The starting design is a nanobody set against a DUF1801 domain-containing protein from Bacteroidota. Its three CDR loops gather along one target helix and the turn beyond it, while its framework and CDR3 also reach neighbouring helical residues. All structures and effects on binding described here come from computation, not measurement.

Target: MAKKETNLTLGISEPEKVNEFMKNLKHPMKDSVEYIRSVILSTDKQIGEGIYWNAPTFYFTGKMKPFDPKEYKRYIVGFVFNKQDCIRMVFLQGASVTNRSEILEGDFKDGRKLAVFNSLEDVKAKEADLKKIIKELIKQME

Starting nanobody: QVQLQESGGGLVQAGGSLRLSCAASGSISSRAIPGWYRQAPGKQREFVAISLVTSTLYAGSVKGRFTISRDNAKNTVYLQMNSLEPEDTAVYYCNVTDSGDDYWGQGTQVTVSA

Predicted structure:
Amino acid sequence: MAKKETNLTLGISEPEKVNEFMKNLKHPMKDSVEYIRSVILSTDKQIGEGIYWNAPTFYFTGKMKPFDPKEYKRYIVGFVFNKQDCIRMVFLQGASVTNRSEILEGDFKDGRKLAVFNSLEDVKAKEADLKKIIKELIKQME
Amino acid sequence: QVQLQESGGGLVQAGGSLRLSCAASGSISSRAIPGWYRQAPGKQREFVAISLVTSTLYAGSVKGRFTISRDNAKNTVYLQMNSLEPEDTAVYYCNVTDSGDDYWGQGTQVTVSA
Repeated sequence: MAKKETNLTLGISEPEKVNEFMKNLKHPMKDSVEYIRSVILSTDKQIGEGIYWNAPTFYFTGKMKPFDPKEYKRYIVGFVFNKQDCIRMVFLQGASVTNRSEILEGDFKDGRKLAVFNSLEDVKAKEADLKKIIKELIKQME
Repeated sequence: QVQLQESGGGLVQAGGSLRLSCAASGSISSRAIPGWYRQAPGKQREFVAISLVTSTLYAGSVKGRFTISRDNAKNTVYLQMNSLEPEDTAVYYCNVTDSGDDYWGQGTQVTVSA
């Protein structure tokens, strides 16, 4: 059975798709989404982006040991736009973060964590922890 | 590794214009987030303008009057300030976020007289 590989699993960035998504985004906190996107991309040159699960998703584009594509080993973090009054982000491997960041929430069996941002000010207050989490995840992938 | 040096501050009458420059000591990555912040006496530092990947974010109090720009060939970030008001009086700081690290300049004074 042939596996369908995506640019996420291949580590190929798709910034044009994210740019188009952002042009059409109708979220009240769109400015915060643009800021978070920029912060994530600025954290490491080996962060790529694309549209997965109907939202901007960020993943590692560097060299990795072979893995099963269904494990999403390159995945770093993605937006979830199910609330109009905050920005939610999912870290599929968030439970593996050892720096004990207080911005990660949730008690999920599959190891995922959430981060919730209630305003641009809240994003800025959590920015340092966000970058630390991303750097730790990338280090685990290298 | 990146050192930032601001220039272009000074005294100006209300309604006037100034252009601030921030020279970086090396190449600013295309993923870097340059920005301008300001701090008035007795107030907290606040953002003024931030150059994002595909857009620009301005504080509401300066929108339409201030413009951030960058010249990658010169490794320089600019803040064009038009229609200045006395409330714009502050020390203006250049900031660059690159590779997850924050770099700050030492600041340049802008004083707007009535």

Residues are numbered sequentially along each chain, not by an antibody scheme. Replacements are always in the binder, and each is made in the parent sequence, meaning the best design so far.

## Design 1: L52D

Where should L52D rank against the parent sequence in binding the target?

Prediction: Far below it. Binder L52, in CDR2, rests against target helix residues E34, Y35 and S38. With aspartate, the model finds no reliable pose. Losing a hydrophobic surface and placing a negative charge near E34 could both contribute.

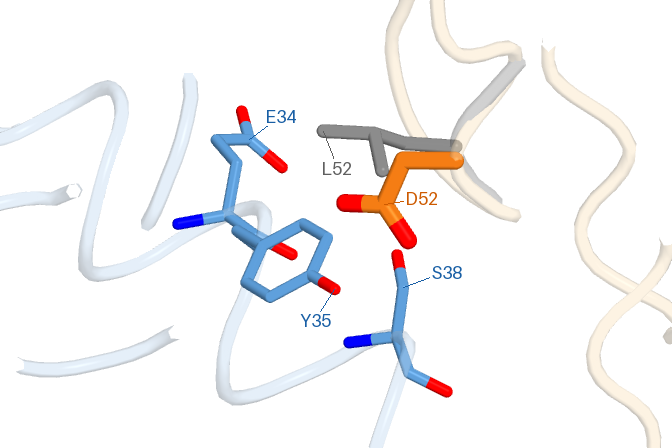
L52D laid onto the parent's pose by target E34, Y35 and S38, with the old side chain gray, the new one orange and target residues blue. These views use one predicted model apiece and draw its polar contacts as dashes; the text goes by what most predictions agree on, which may be fewer bonds.

## Design 2: L52F

Does L52F give the target a stronger partner than the parent?

Prediction: No, a much weaker one. Phenylalanine is hydrophobic too, yet no convincing complex emerges. The site by target Y35 may suit leucine's shape better than a broad, rigid ring.

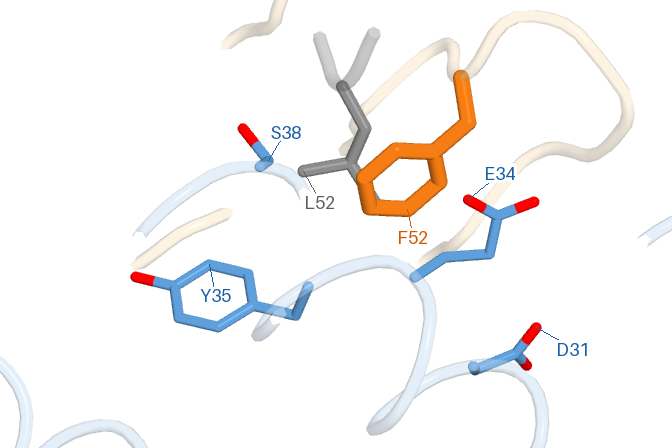
L52F with target D31, E34, Y35 and S38.

## Design 3: S99V

Does S99V cost us any binding?

Prediction: Yes, a great deal. The backbone of binder S99, in CDR3, hydrogen-bonds to target K135 and the backbone of target S42. The valine variant has no dependable pose; branching so near the main chain may disturb the loop.

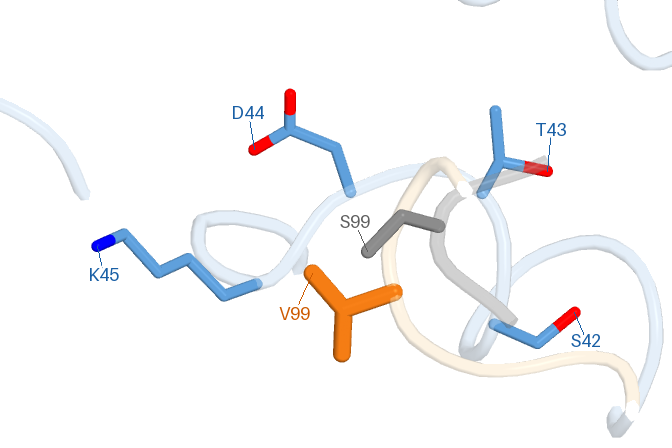
S99V with target S42, T43, D44 and K45.

## Design 4: I33V

How does I33V compare with the parent?

Prediction: It ranks higher. Binder I33, in CDR1, touches target S38, V39 and S42, whereas valine touches only S38. Fewer contacts do not explain a gain, though a smaller side chain might ease crowding against the helix. I33V is carried forward.

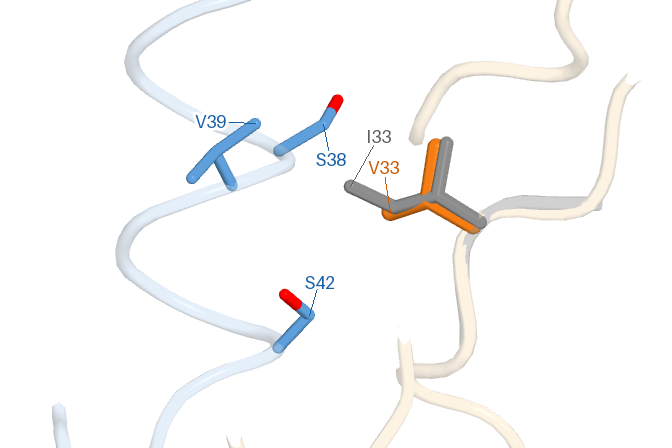
I33V with target S38, V39 and S42.

## Design 5: V53N

Would V53N make a stronger partner?

Prediction: No, a far weaker one. Binder V53, in CDR2, lies against target S38 and hydrogen-bonds to it through its backbone. Asparagine leaves the placement uncertain, perhaps because a polar amide cannot reproduce valine's compact packing.

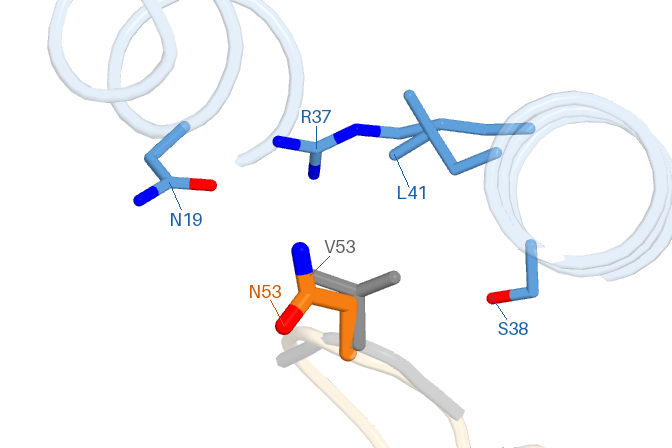
V53N with target N19, R37, S38 and L41.

## Design 6: R31K

Is any binding lost with R31K?

Prediction: Yes, much of it. Binder R31, in CDR1, lies along target L41 and K45 and hydrogen-bonds to the backbones of target L41, D44 and I47, where the helix gives way to a loop and strand. Lysine keeps the charge but yields no reliable pose. Arginine's guanidinium can reach several carbonyls at once, which a single amino group probably cannot match here.

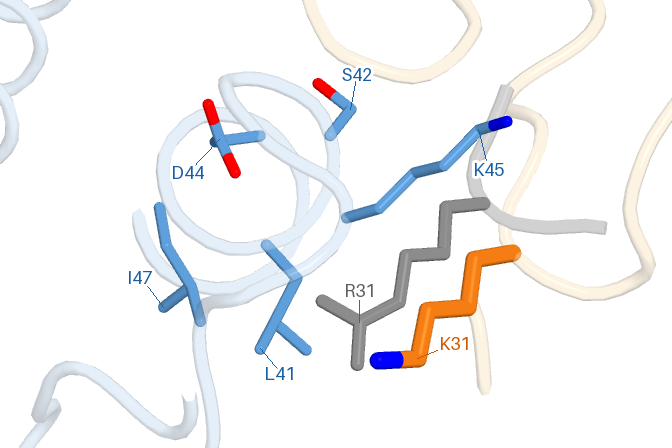
R31K with target L41, S42, D44, K45 and I47.

## Design 7: T97M

Where does T97M stand relative to the parent?

Prediction: Above it. Binder T97, in CDR3, only grazes target S42, E127 and K131. Methionine settles against target V39 and K131, so its longer, nonpolar side chain plausibly fills space that threonine leaves open. T97M joins the parent sequence.

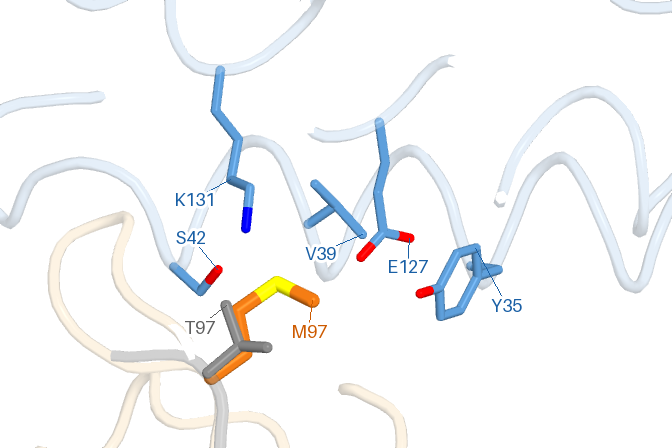
T97M with target Y35, V39, S42, E127 and K131.

## Design 8: S99N

Does the target gain a stronger partner from S99N?

Prediction: No, a roughly equivalent one. Serine and asparagine make the same backbone hydrogen bond to target S42, suggesting that both support the loop's shape. The parent keeps serine.

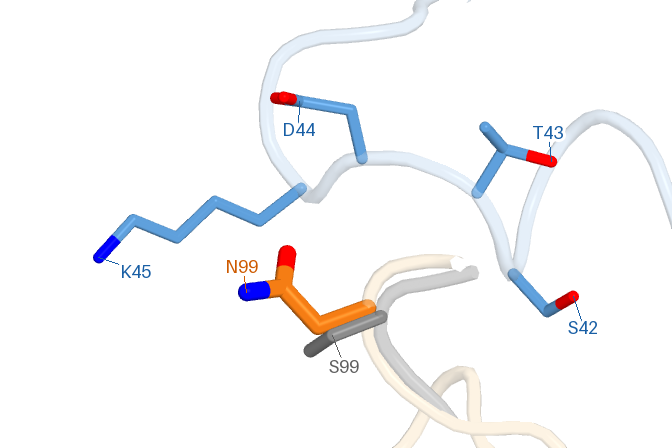
S99N with target S42, T43, D44 and K45.

## Design 9: R31T/T54Q

Do we give up binding with R31T/T54Q?

Prediction: Yes, heavily. Threonine at binder position 31 makes no lasting contact, so arginine's hydrogen bonds are gone. In CDR2, T54 only brushes target N19, E34 and R37, while glutamine touches N19 and hydrogen-bonds to its backbone. That new bond does not rescue the pair, and this design cannot separate their effects.

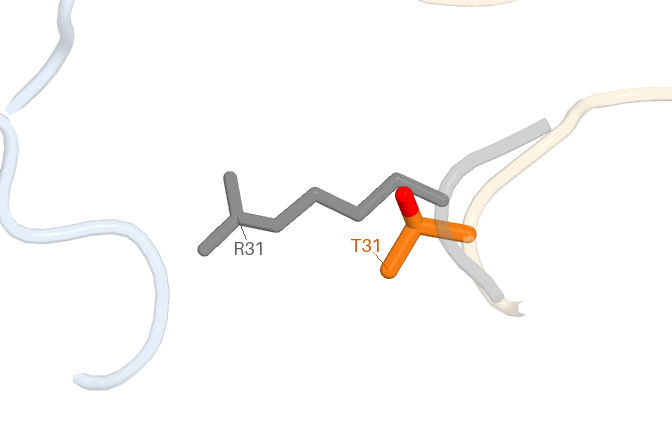
R31T, with the earlier binder laid onto the new pose and no target residue near enough to draw.

## Design 10: R31S

How should R31S rank against the parent?

Prediction: Far below it. Serine has no stable hold on the target, and the pose shifts. Binder L52 and V53 leave target S38, while L52 picks up target D31 and binder T54 engages target E34. Arginine therefore seems to help position CDR2 as well.

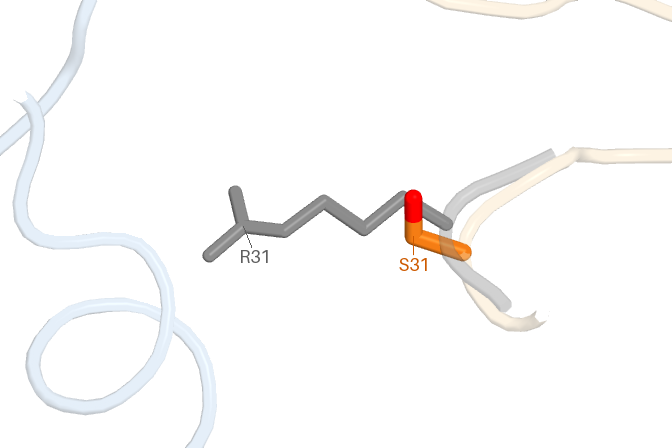
R31S, with the earlier binder laid onto the new pose and no target residue within drawing range.

## Design 11: I50F/S99N

Is I50F/S99N a stronger partner than the parent?

Prediction: Yes, a stronger one. Binder F50, in CDR2, meets target Y35 as isoleucine did, now with an aromatic ring. Binder L57 and M97 also reach Y35, although M97 leaves target K131. Binder N99 keeps the backbone bond to target S42 and adds one to K135.

Since S99N alone changed little, closer packing around Y35 is a reasonable explanation, but I50F is not tested by itself. Both replacements are carried forward.

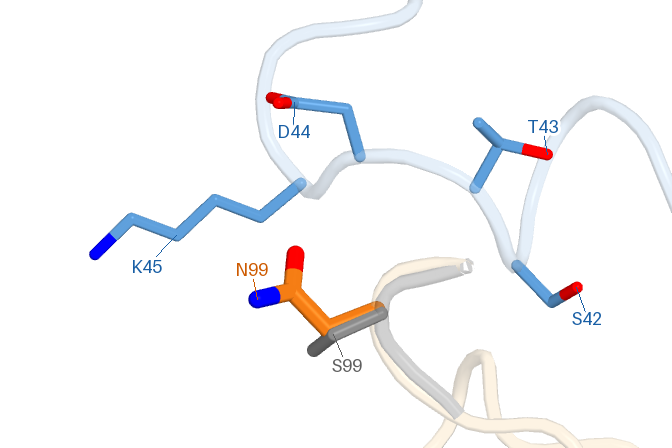
S99N with target S42, T43, D44 and K45.

## Design 12: R31Y

Does R31Y cost us anything?

Prediction: Yes, binding falls sharply. Tyrosine still leans on target L41 but makes none of arginine's hydrogen bonds. Bulk alone appears insufficient.

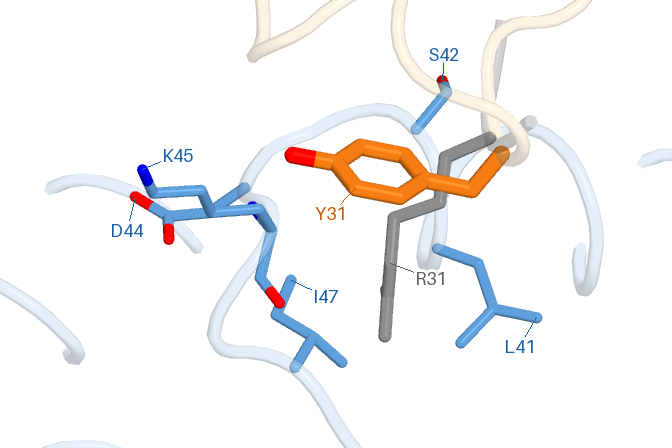
R31Y with target L41, S42, D44, K45 and I47.

## Design 13: R31D/N99Y

Where does R31D/N99Y fall relative to the parent?

Prediction: Far beneath it. No trustworthy pose remains. Aspartate cannot donate arginine's hydrogen bonds to the target backbone, and tyrosine may crowd CDR3 where binder N99 meets target S42 and K135. Either or both could be responsible.

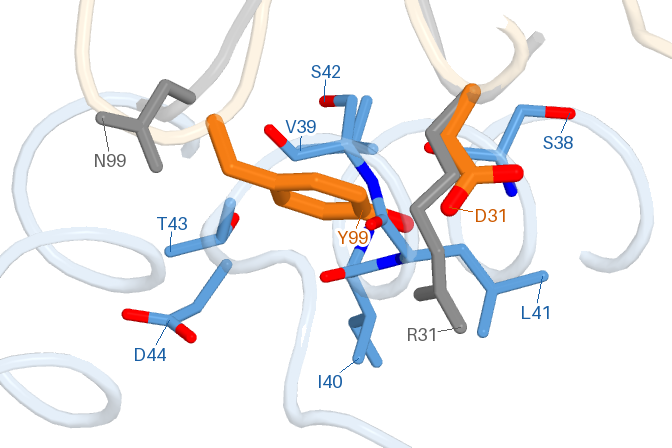
R31D/N99Y laid onto the parent's pose, with target residues S38 through D44.

## Design 14: L52M

Could L52M give us a stronger partner?

Prediction: No, a much weaker one. Methionine touches target E34, Y35 and S38 just as leucine does, but hydrogen bonds from binder V53 to S38 and from binder S55 to E34 disappear. Taken with aspartate and phenylalanine, this suggests that leucine's particular shape seats CDR2 on the helix.

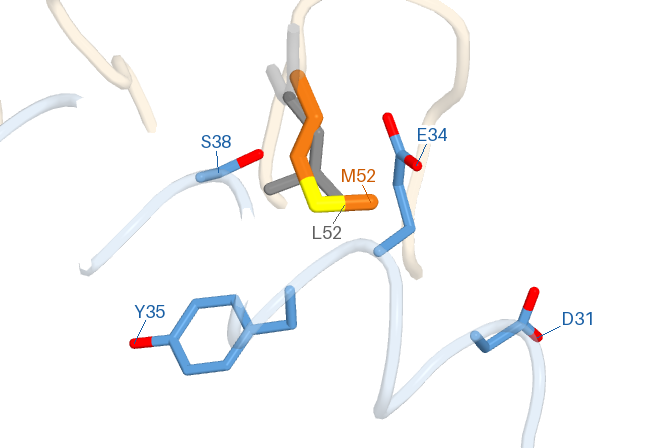
L52M with target D31, E34, Y35 and S38.

## Design 15: L57E

Is there a price in binding for L57E?

Prediction: Yes, a large one. Binder L57, in CDR2, contacts target D31, Y35 and L120. Glutamate keeps only D31, bringing like charges together, and the bond from binder S55 to target E34 is lost. Repulsion and reduced hydrophobic packing probably both matter.

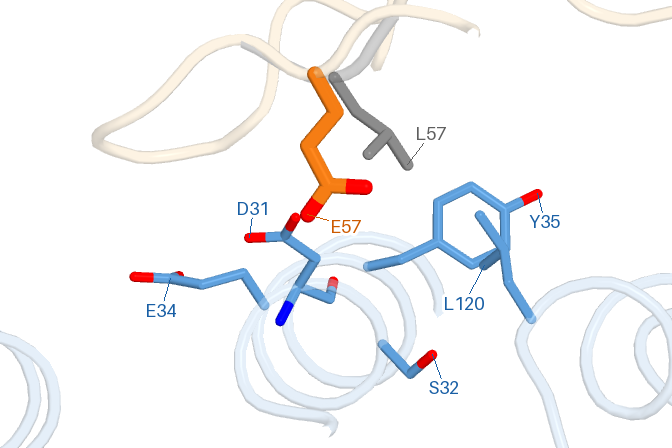
L57E with target D31, S32, E34, Y35 and L120.

## Design 16: G100D

How does G100D rank beside the parent?

Prediction: Much lower. Binder G100, in CDR3, makes backbone-to-backbone hydrogen bonds with target S42 and T43. Aspartate trades these for a salt bridge to target K135. Glycine's small size and flexibility may permit a close approach worth more than that charge pair.

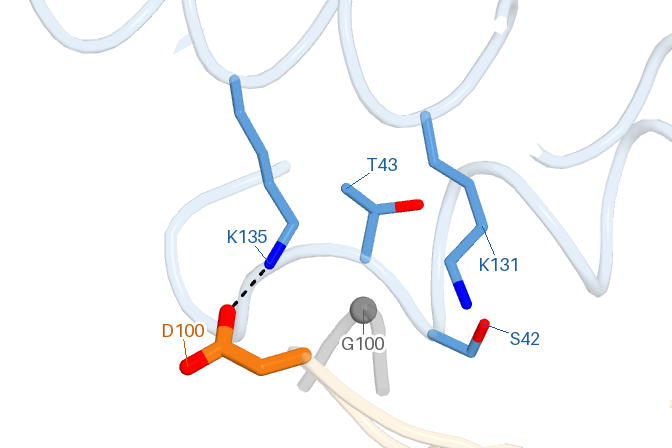
G100D with target S42, T43, K131 and K135.

## Design 17: R31T

Does R31T on its own make a stronger partner?

Prediction: No, a far weaker one. Threonine here touches target L41 and hydrogen-bonds to its backbone, but seems too short to reach target D44, K45 and I47. In this parent, the replacement does its harm without T54Q.

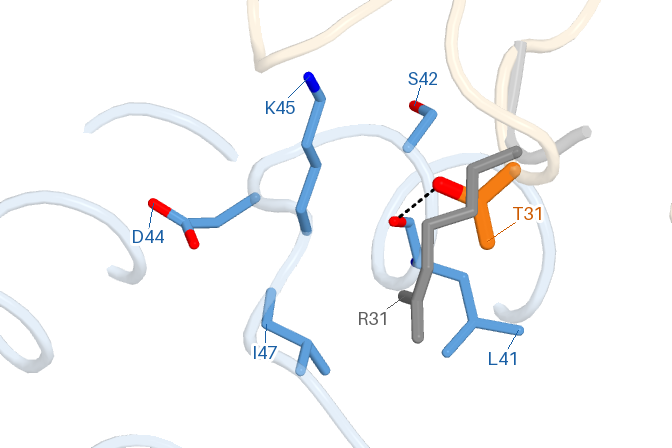
R31T with target L41, S42, D44, K45 and I47.

## Design 18: R31H

Do we sacrifice binding with R31H?

Prediction: Yes, substantially. Histidine only skims target L41 and S42, and arginine's hydrogen bonds vanish. Its ring can donate such bonds but apparently lacks the reach and geometry needed here.

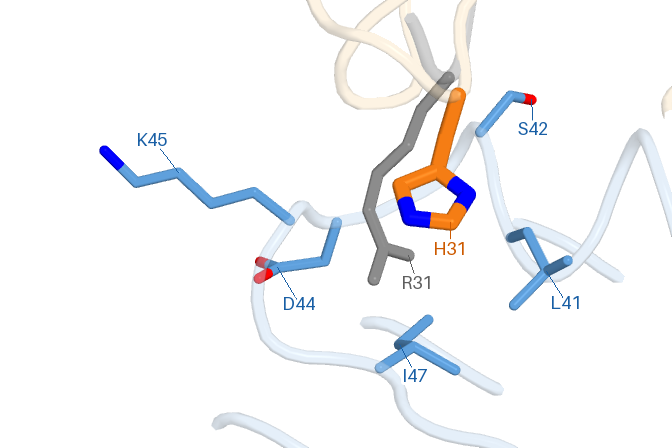
R31H with target L41, S42, D44, K45 and I47.

## What the target wants

The best design overall is design 11, which carries I33V/I50F/T97M/S99N. It has a confidently modelled interface and is predicted to bind far better than the start.

Final nanobody: QVQLQESGGGLVQAGGSLRLSCAASGSISSRAVPGWYRQAPGKQREFVAFSLVTSTLYAGSVKGRFTISRDNAKNTVYLQMNSLEPEDTAVYYCNVMDNGDDYWGQGTQVTVSA

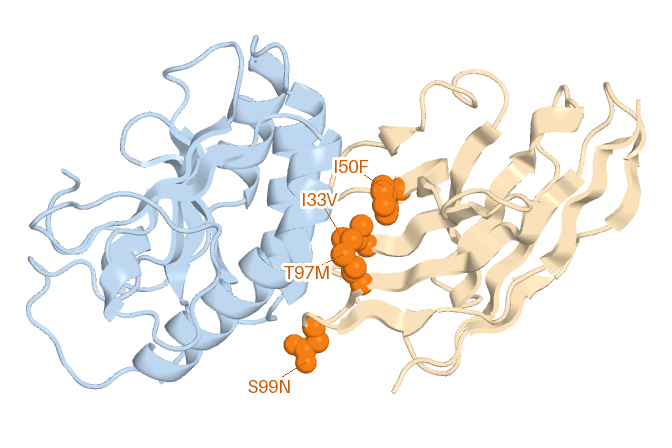
The final complex, with the target pale blue, the binder pale orange and side chains that differ from the start as orange spheres.

The predictions favor arginine at binder position 31, bonding to the target backbone at L41, D44 and I47. No alternative tried comes close, even lysine.

Along the target helix, they favor closely fitted nonpolar side chains: binder F50, L52, L57 and M97 around target Y35, and binder V33 and V53 against target S38. In CDR3 they favor serine or asparagine at 99 and glycine at 100, preserving backbone bonds at the helix end. Binder Y37 and F47 also meet target K124, and binder D102 pairs with target K131, though these positions are untested.

The predictions argue against acidic replacements near target D31 and E34, reshaping binder L52, asparagine at binder position 53, valine at 99, and trading the backbone bonds of binder G100 for a salt bridge.